Redesigning a minibinder for a ubiquitin-like protease family protein

The surface this binder covers is made mostly of loops, with exposed leucine, valine and aromatic side chains set among polar and charged ones. It belongs to the ubiquitin-like protease family profile domain-containing protein of Parnassius mnemosyne. All structures and binding effects here are model predictions, and experiments might show otherwise.

Target sequence: MDTLDVQQHLKKIHPSLENNVYAANRLPMYTHVPTYIICNLDTDDKPGSHWVALYIDTNDVGQYFDSYGLSPVRYHLEFLKRNCKRWNWNVDRIQNEWTSVCGEYCLMYLLYKFQGCSIHSFTSIFTRNTLYNDILVDEMFRSYFIDNK

Starting binder, 93 residues: NGIKNYKKYLFMKLKELAEAAKKGEDPDFVSKEFKKAKKMLIDALKDLLASGDKKYDPKIIKKIIKILEKVKTTDDFSKVEKLLDKKFDKLLN

Modelled complex:
């Protein structure tokens, strides 16, 4: 899933989200809340390798979503420090080590956040069976972003 | 490719945590996340070795695992980072 694909899918959530895709070094200095961002782990001088999601609510509370369950550091952490009173992130890996569905996870996460759902509501549908999780997220993604007329 | 991406991600995370450690950022948090990411990478490399995928040289996988198992701290990692860079590049590219 490349940047153009992510933009088109974000537009399906809401037209205002279409351009909220960034390389790590291109994150805006400041942002208006609520914030919905899909960000590459890599800088813009590299081919993208992994997508993460950033959300900031109207109370300046940030959430970092990573399907591999590691914390924000460097660019993503500095963005959260600049824009948030506090932040949290998901600590468990839900994506299988062999697959390339991080974009699908990020888009489904942001869809849940846009619909007013908690991060716990999203993460609680996944288990320690990462192969099953990948099948589930792919079905959810296809249902909303592909098969939805 | 999902086979390469997870290992590249974990290695990049180790580099970022080692850099955060040099800056003195939250040392207990950085140490905890470094240990977590290192364990995840070693486990992923062991899984790659066990898969028998001939596209990935088992000698290189074993060397990377051996180096990583001796790394205890971010300082240890910084000493071997360039060597690991070369071995990961040869393994995955």
């Amino acid at each position: 899933m490349d940047t153009l694909d992510v933009q088109q899918h974000l537009k399906k959530i809401h037209p205002s989200l279409e351009n909220n895709v960034y390389a790590a070094n291109r994150l805006p200095m400041y942002t208006h809340v609520p914030t919905y961002i899909i960000c590459n782990l890599d800088t813009d001088d590299k081919p993208g390798s992994h997508w993460v999601a950033l959300y900031i609510d109207t109370n300046d509370v940030g959430q970092y979503f990573d399907s591999y369950g590691l914390s924000p550091v460097r660019y993503h952490l500095e963005f959260l420090k600049r824009n948030c009173k506090r932040w949290n992130w998901n600590v468990d890996r839900i994506q299988n080590e062999w697959t390339s569905v991080c974009g699908e996870y990020c888009l489904m996460y942001l869809l849940y956040k846009f619909q007013g759902c908690s991060i716990h509501s999203f993460t609680s549908i996944f288990t320690r069976n990462t192969l099953y999780n990948d099948i589930l997220v792919d079905e959810m993604f296809r249902s909303y972003f592909i098969d939805n007329k | 490719n999902g086979i390469k991406n997870y290992k590249k991600y974990l290695f990049m995370k180790l580099k970022e945590l080692a850099e955060a450690a040099k800056k003195g950022e939250d040392p207990d948090f950085v140490s905890k996340e470094f240990k977590k990411a290192k364990k995840m990478l070693i486990d992923a490399l062991k899984d790659l070795l066990a898969s028998g995928d001939k596209k990935y040289d088992p000698k290189i996988i074993k060397k990377i695992i051996k180096i990583l198992e001796k790394v205890k701290t971010t300082d240890d990692f910084s000493k071997v980072e360039k060597l690991l860079d070369k071995k990961f590049d040869k393994l995955l590219n």

Two binder helices meet this surface. On the first, Tyr6 lies against target Tyr68, Arg93 and Glu97, while Tyr9 touches target Leu41, His50, Tyr68 and Leu70 and hydrogen bonds to target Asp66. The second reaches from target Trp89 past Leu70 to Trp98. Each mutant is built on the running best, initially this design.

The first mutant changes glycine 2 to tyrosine in the binder's opening loop and leucine 48 to isoleucine in helix 2. Predicted affinity falls. Tyr2 rests on target Trp98, Thr99 and Ser100 but gives up glycine's backbone hydrogen bond to that serine, and Ile48 only grazes target Trp98. Either loss could be responsible, and neither change is kept.

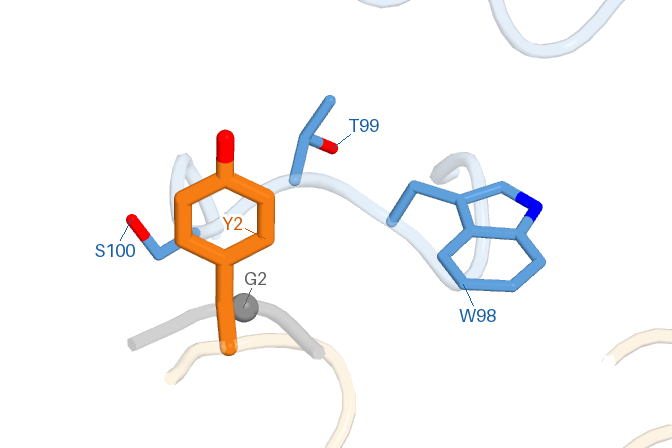
Glycine 2 to tyrosine, with the old residue gray, the new one orange, and target Trp98, Thr99 and Ser100 blue. Each close-up shows one of several predicted models, with close polar atoms joined by dashes; a bond that most other predictions lack is treated as absent in the text.

In the mutant with alanine 44 to aspartate, in helix 2, the modelled interaction is greatly weakened. Alanine lightly touches target Glu97, so a larger, negative side chain may be crowded or repelled. The mutant cannot be placed reliably on the target, which leaves this explanation tentative.

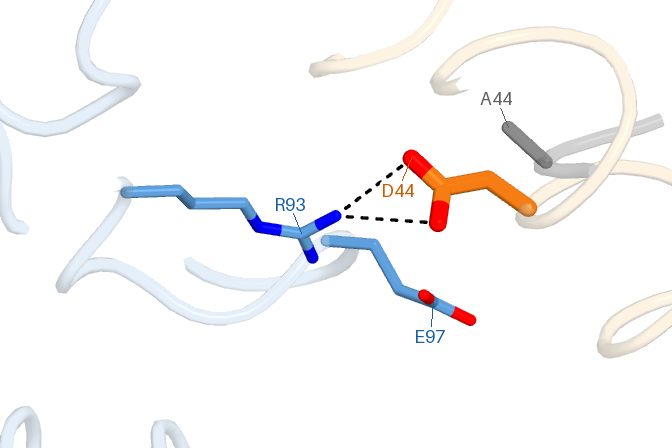
Alanine 44 to aspartate, with target Arg93 and Glu97.

Changing leucine 10 to phenylalanine in helix 1 and phenylalanine 29 to tyrosine in helix 2 should make binding weaker. Phe10 meets target Leu70 more fully, and Tyr29 hydrogen bonds to target Ser71 and Pro72. However, Tyr29 leaves target Trp89, and binder Tyr6 loses target Arg93. Such losses may outweigh the gains.

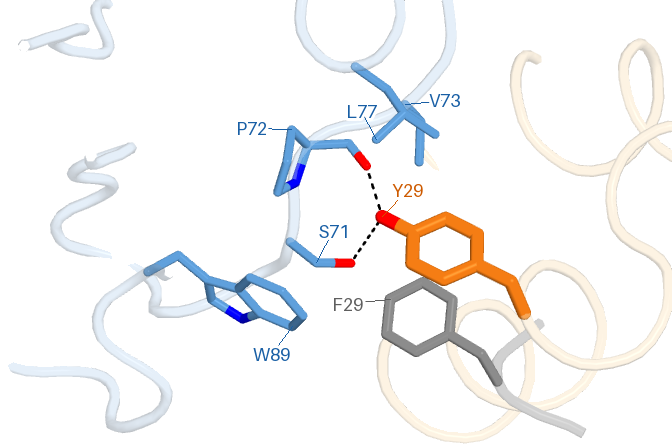
Phenylalanine 29 to tyrosine, with target Ser71, Pro72, Leu77 and Trp89.

A binder with leucine 48 changed to tryptophan is expected to associate less readily than the running best. Both side chains lie against target Trp98, so the contacts do not explain the difference. The starting design stays in place.

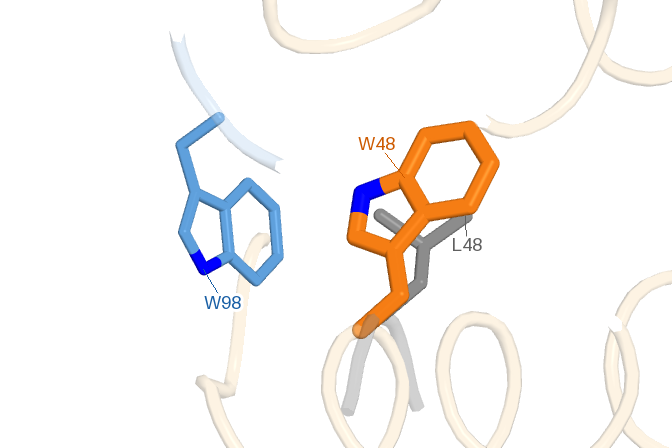
Leucine 48 to tryptophan, beside target Trp98.

With lysine 13 changed to tyrosine in helix 1, the binder is predicted to hold the target more tightly. Tyrosine retains lysine's contact with target Leu70 and its hydrogen bond to the backbone of target Ser71, while also bonding to that serine's side chain and reaching target Val73. A ring tipped with a hydroxyl plausibly suits this partly nonpolar, partly polar patch. Nearby, binder Glu16 gains a salt bridge to target Arg74. This mutant becomes the running best.

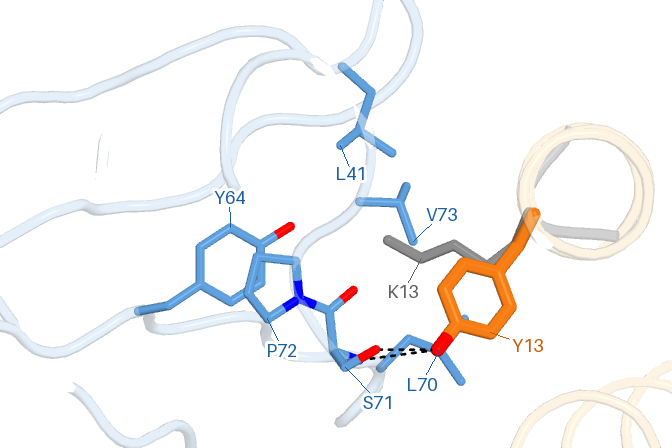
Lysine 13 to tyrosine, with target Leu70, Ser71 and Val73.

Relative to that design, changing lysine 7 to leucine in helix 1 and glutamate 33 to glutamine in helix 2 greatly strengthens the computed association. Direct contacts say little about why: Leu7 loses lysine's faint touch on target Glu97 and Trp98, and Gln33 only skims target Ser71 and Trp89. Elsewhere, binder Ile3 gains a backbone-to-backbone hydrogen bond with target Glu97, and binder Leu10 settles on target Leu70. The binder may sit better overall, though neither change can be credited alone. Both are carried forward with Tyr13.

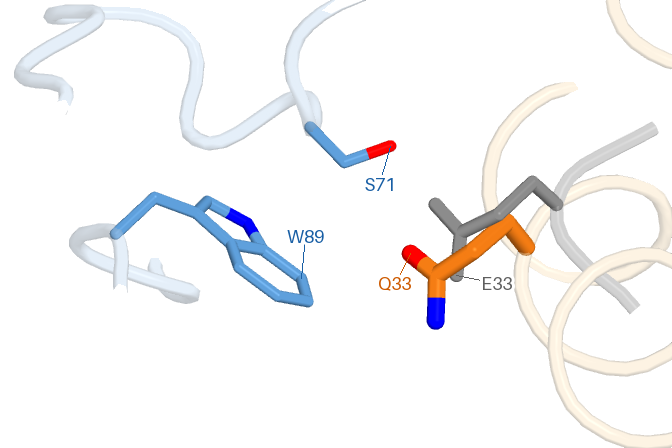
Glutamate 33 to glutamine, with target Ser71 and Trp89.

With methionine 12 changed to threonine in helix 1 and alanine 44 to leucine, predicted affinity falls sharply. Position 12 trades target Val73 for Leu41, and Leu44 presses on target Glu97, while binder Lys23 and Glu25 approach target charges of their own sign. Threonine's modest helix propensity or leucine's bulk could be shifting the fit.

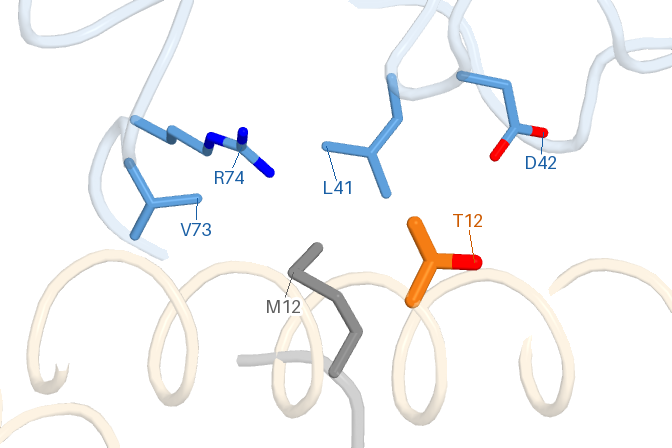
Methionine 12 to threonine, with target Leu41, Asp42, Val73 and Arg74.

In the mutant with aspartate 47 to serine, in helix 2, the modelled interaction is roughly preserved. Serine removes a negative charge beside target Glu97 and hydrogen bonds to target Glu97 and Trp98. Exposed hydrogen bonds compete with water, which may be why the exchange gains so little. The running best retains Asp47.

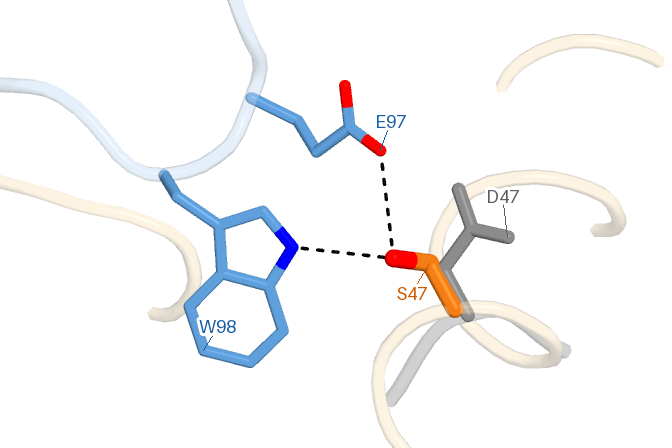
Aspartate 47 to serine, with target Glu97 and Trp98.

Changing glycine 2 to serine should make little difference to binding. The backbone hydrogen bond to target Ser100 gives way to bonds with the backbone of target Trp98 and Thr99. This looks like an even trade, and glycine stays.

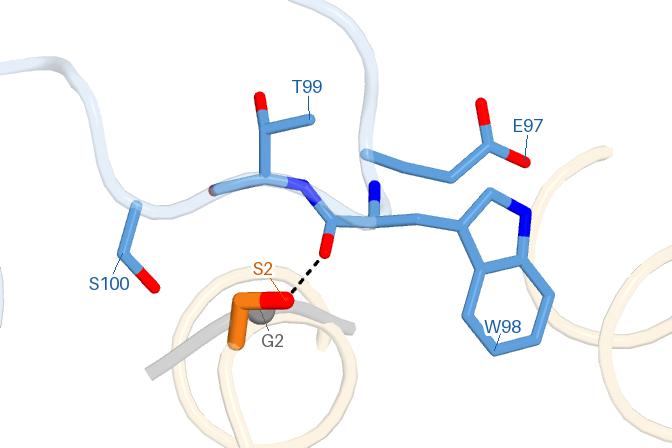
Glycine 2 to serine, with target Glu97 through Ser100.

A binder with alanine 44 changed to glycine is expected to associate about as readily as the running best. The light touch on target Glu97 disappears, so the methyl group seems to contribute little. Alanine stays, but the contrast with aspartate suggests that being small and neutral is what matters here.

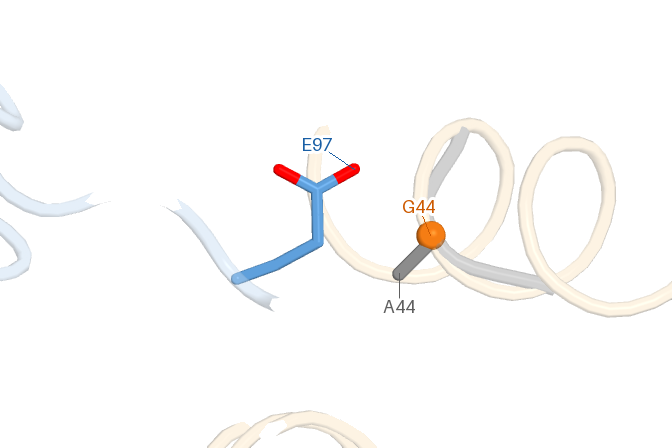
Alanine 44 to glycine, with target Glu97.

With tyrosine 13 changed to glutamine and aspartate 47 to arginine, the binder is predicted to hold the target less tightly. Gln13 keeps tyrosine's partners but offers them less nonpolar surface. Arg47 forms a salt bridge with target Glu97, yet also approaches the positive target Arg93, and binder Tyr9 loses its hydrogen bond to target Asp66. The cost cannot be assigned to either change alone.

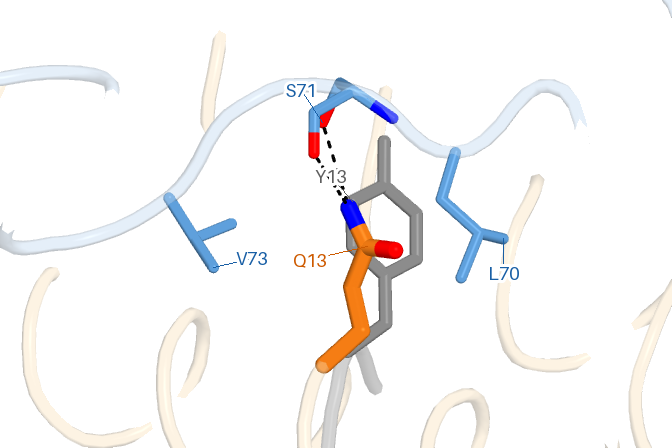
Tyrosine 13 to glutamine, with target Leu70, Ser71 and Val73.

Relative to the running best, changing glutamate 16 to glutamine in helix 1 weakens the computed association. Glutamate lies against target Val73 and Arg74, whereas glutamine keeps only the valine. Since the two side chains are nearly the same shape, lost attraction to the arginine is a likely cause.

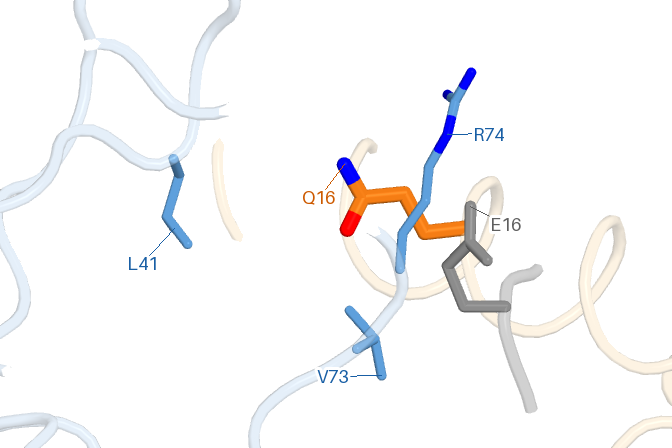
Glutamate 16 to glutamine, with target Leu41, Val73 and Arg74.

With glutamine 33 changed to isoleucine, predicted affinity drops steeply. Both residues merely brush target Ser71, and glutamine's touch on target Trp89 is faint, so local contacts hardly account for it. Binder Asn5, Tyr9 and Leu10 all lose some packing, hinting that a branched side chain here alters how helix 1 sits.

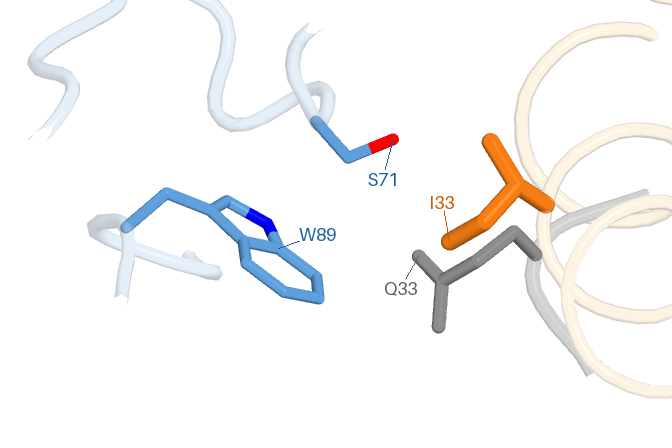
Glutamine 33 to isoleucine, with target Ser71 and Trp89.

In the mutant with serine 51 to proline, in helix 2, the modelled interaction is weakened. Serine rests against target Trp98, while proline makes no lasting contact, and binder Asp47 stops packing against target Glu97. Proline lacks a backbone amide hydrogen and may distort this part of the helix.

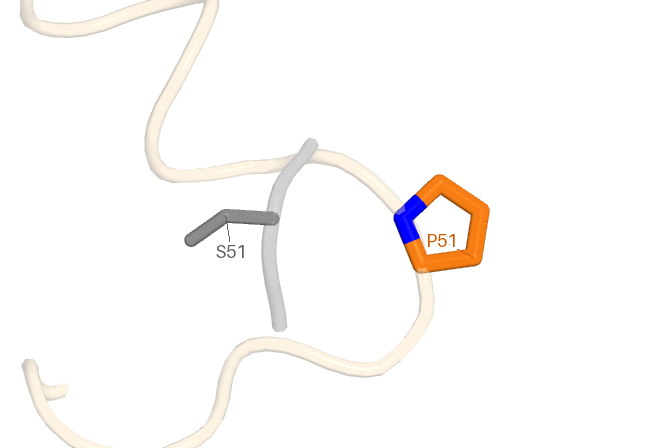
Serine 51 to proline, with the old binder laid onto the new pose and no target residue near enough to draw.

Changing glutamate 16 to proline should make binding weaker. Proline still touches target Val73 and Arg74, but binder Leu10 and Met12 lose their packing against the target. As with glutamine, the missing charge may be responsible, perhaps with added strain in the helix.

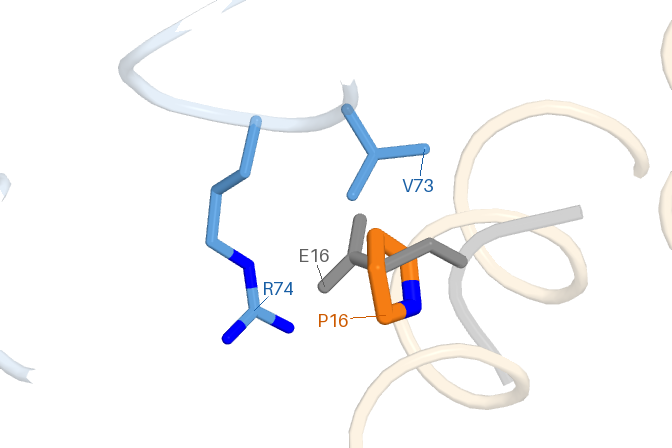
Glutamate 16 to proline, with target Val73 and Arg74.

A binder with tyrosine 6 changed to aspartate is expected to associate far less readily than the running best. The ring spans target Tyr68, Arg93 and Glu97. Aspartate hydrogen bonds to target Tyr68 and the backbone of target Trp98, but loses the arginine and sets a negative charge against the glutamate. Binder Ile3 also loses its backbone bond. The new polar contacts seem a poor substitute for broad aromatic packing.

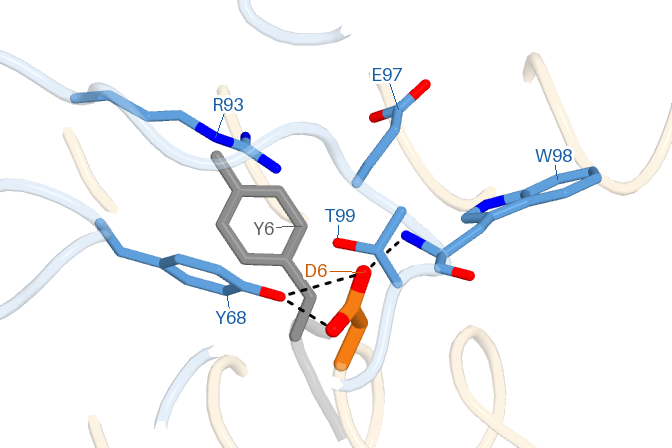
Tyrosine 6 to aspartate, with target Tyr68, Arg93, Glu97 and Trp98.

With glycine 2 changed to tyrosine and alanine 44 to asparagine, the binder is predicted to hold the target much less tightly. Tyr2 again exchanges the bond to target Ser100 for packing, Asn44 hardly meets target Glu97, and binder Ile3 loses its backbone bond to that glutamate. The result fits a size limit at position 44, although Tyr2 may share the blame.

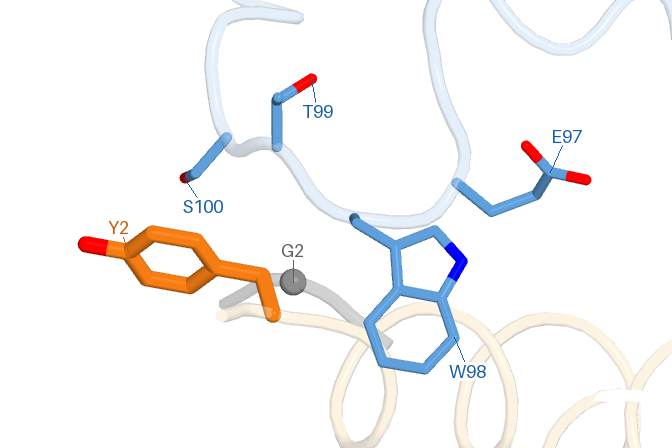
Glycine 2 to tyrosine, with target Glu97 through Ser100.

Relative to the running best, changing glutamate 16 to methionine weakens the computed association. Methionine reaches target Val73 and Arg74 just as glutamate does. Three quite different neutral replacements now fare worse, which points to the negative charge as the useful feature.

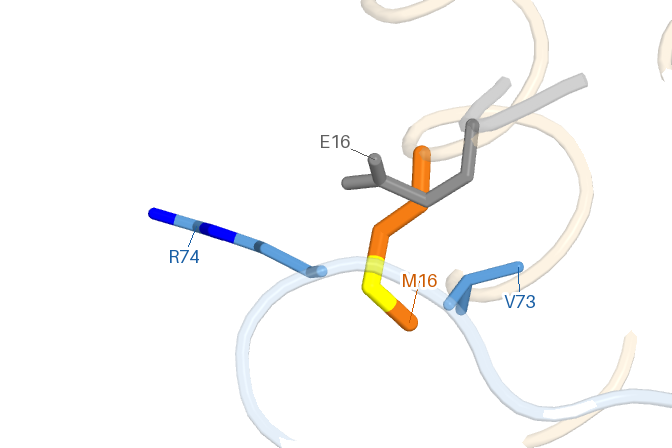
Glutamate 16 to methionine, with target Val73 and Arg74.

The best design overall carries lysine 7 to leucine, lysine 13 to tyrosine and glutamate 33 to glutamine. It is predicted to bind far better than the starting design, and its interface is modelled with confidence.

Final binder: NGIKNYLKYLFMYLKELAEAAKKGEDPDFVSKQFKKAKKMLIDALKDLLASGDKKYDPKIIKKIIKILEKVKTTDDFSKVEKLLDKKFDKLLN

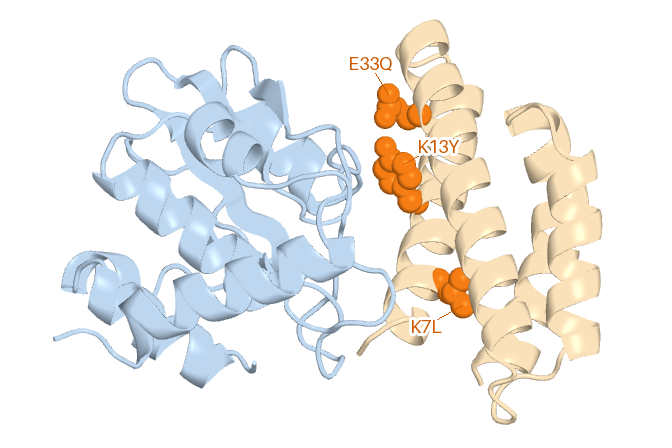
The whole final complex, with the target pale blue, the binder pale orange, and side chains that differ from the start as orange spheres.

For this target, the predictions favor a row of tyrosines along binder helix 1: Tyr6 across target Tyr68, Arg93 and Glu97, Tyr9 bonded to target Asp66, and Tyr13 over target Leu70, Ser71 and Val73. They also favor a negative side chain at binder position 16, facing target Arg74, and the pairing of Leu7 with Gln33, although these two scarcely touch the target. Binder positions 2 and 44 do best when small, while Ile3, Leu48 and Ser51 supply the packing around target Trp98.

The predictions argue against aspartate at binder position 6, neutral residues at 16, isoleucine at 33, aspartate and probably other larger residues at 44, tryptophan at 48 and proline at 51. Extra hydrogen bonds alone are a poor guide to modelled affinity here, and seem most useful when the existing packing survives alongside them.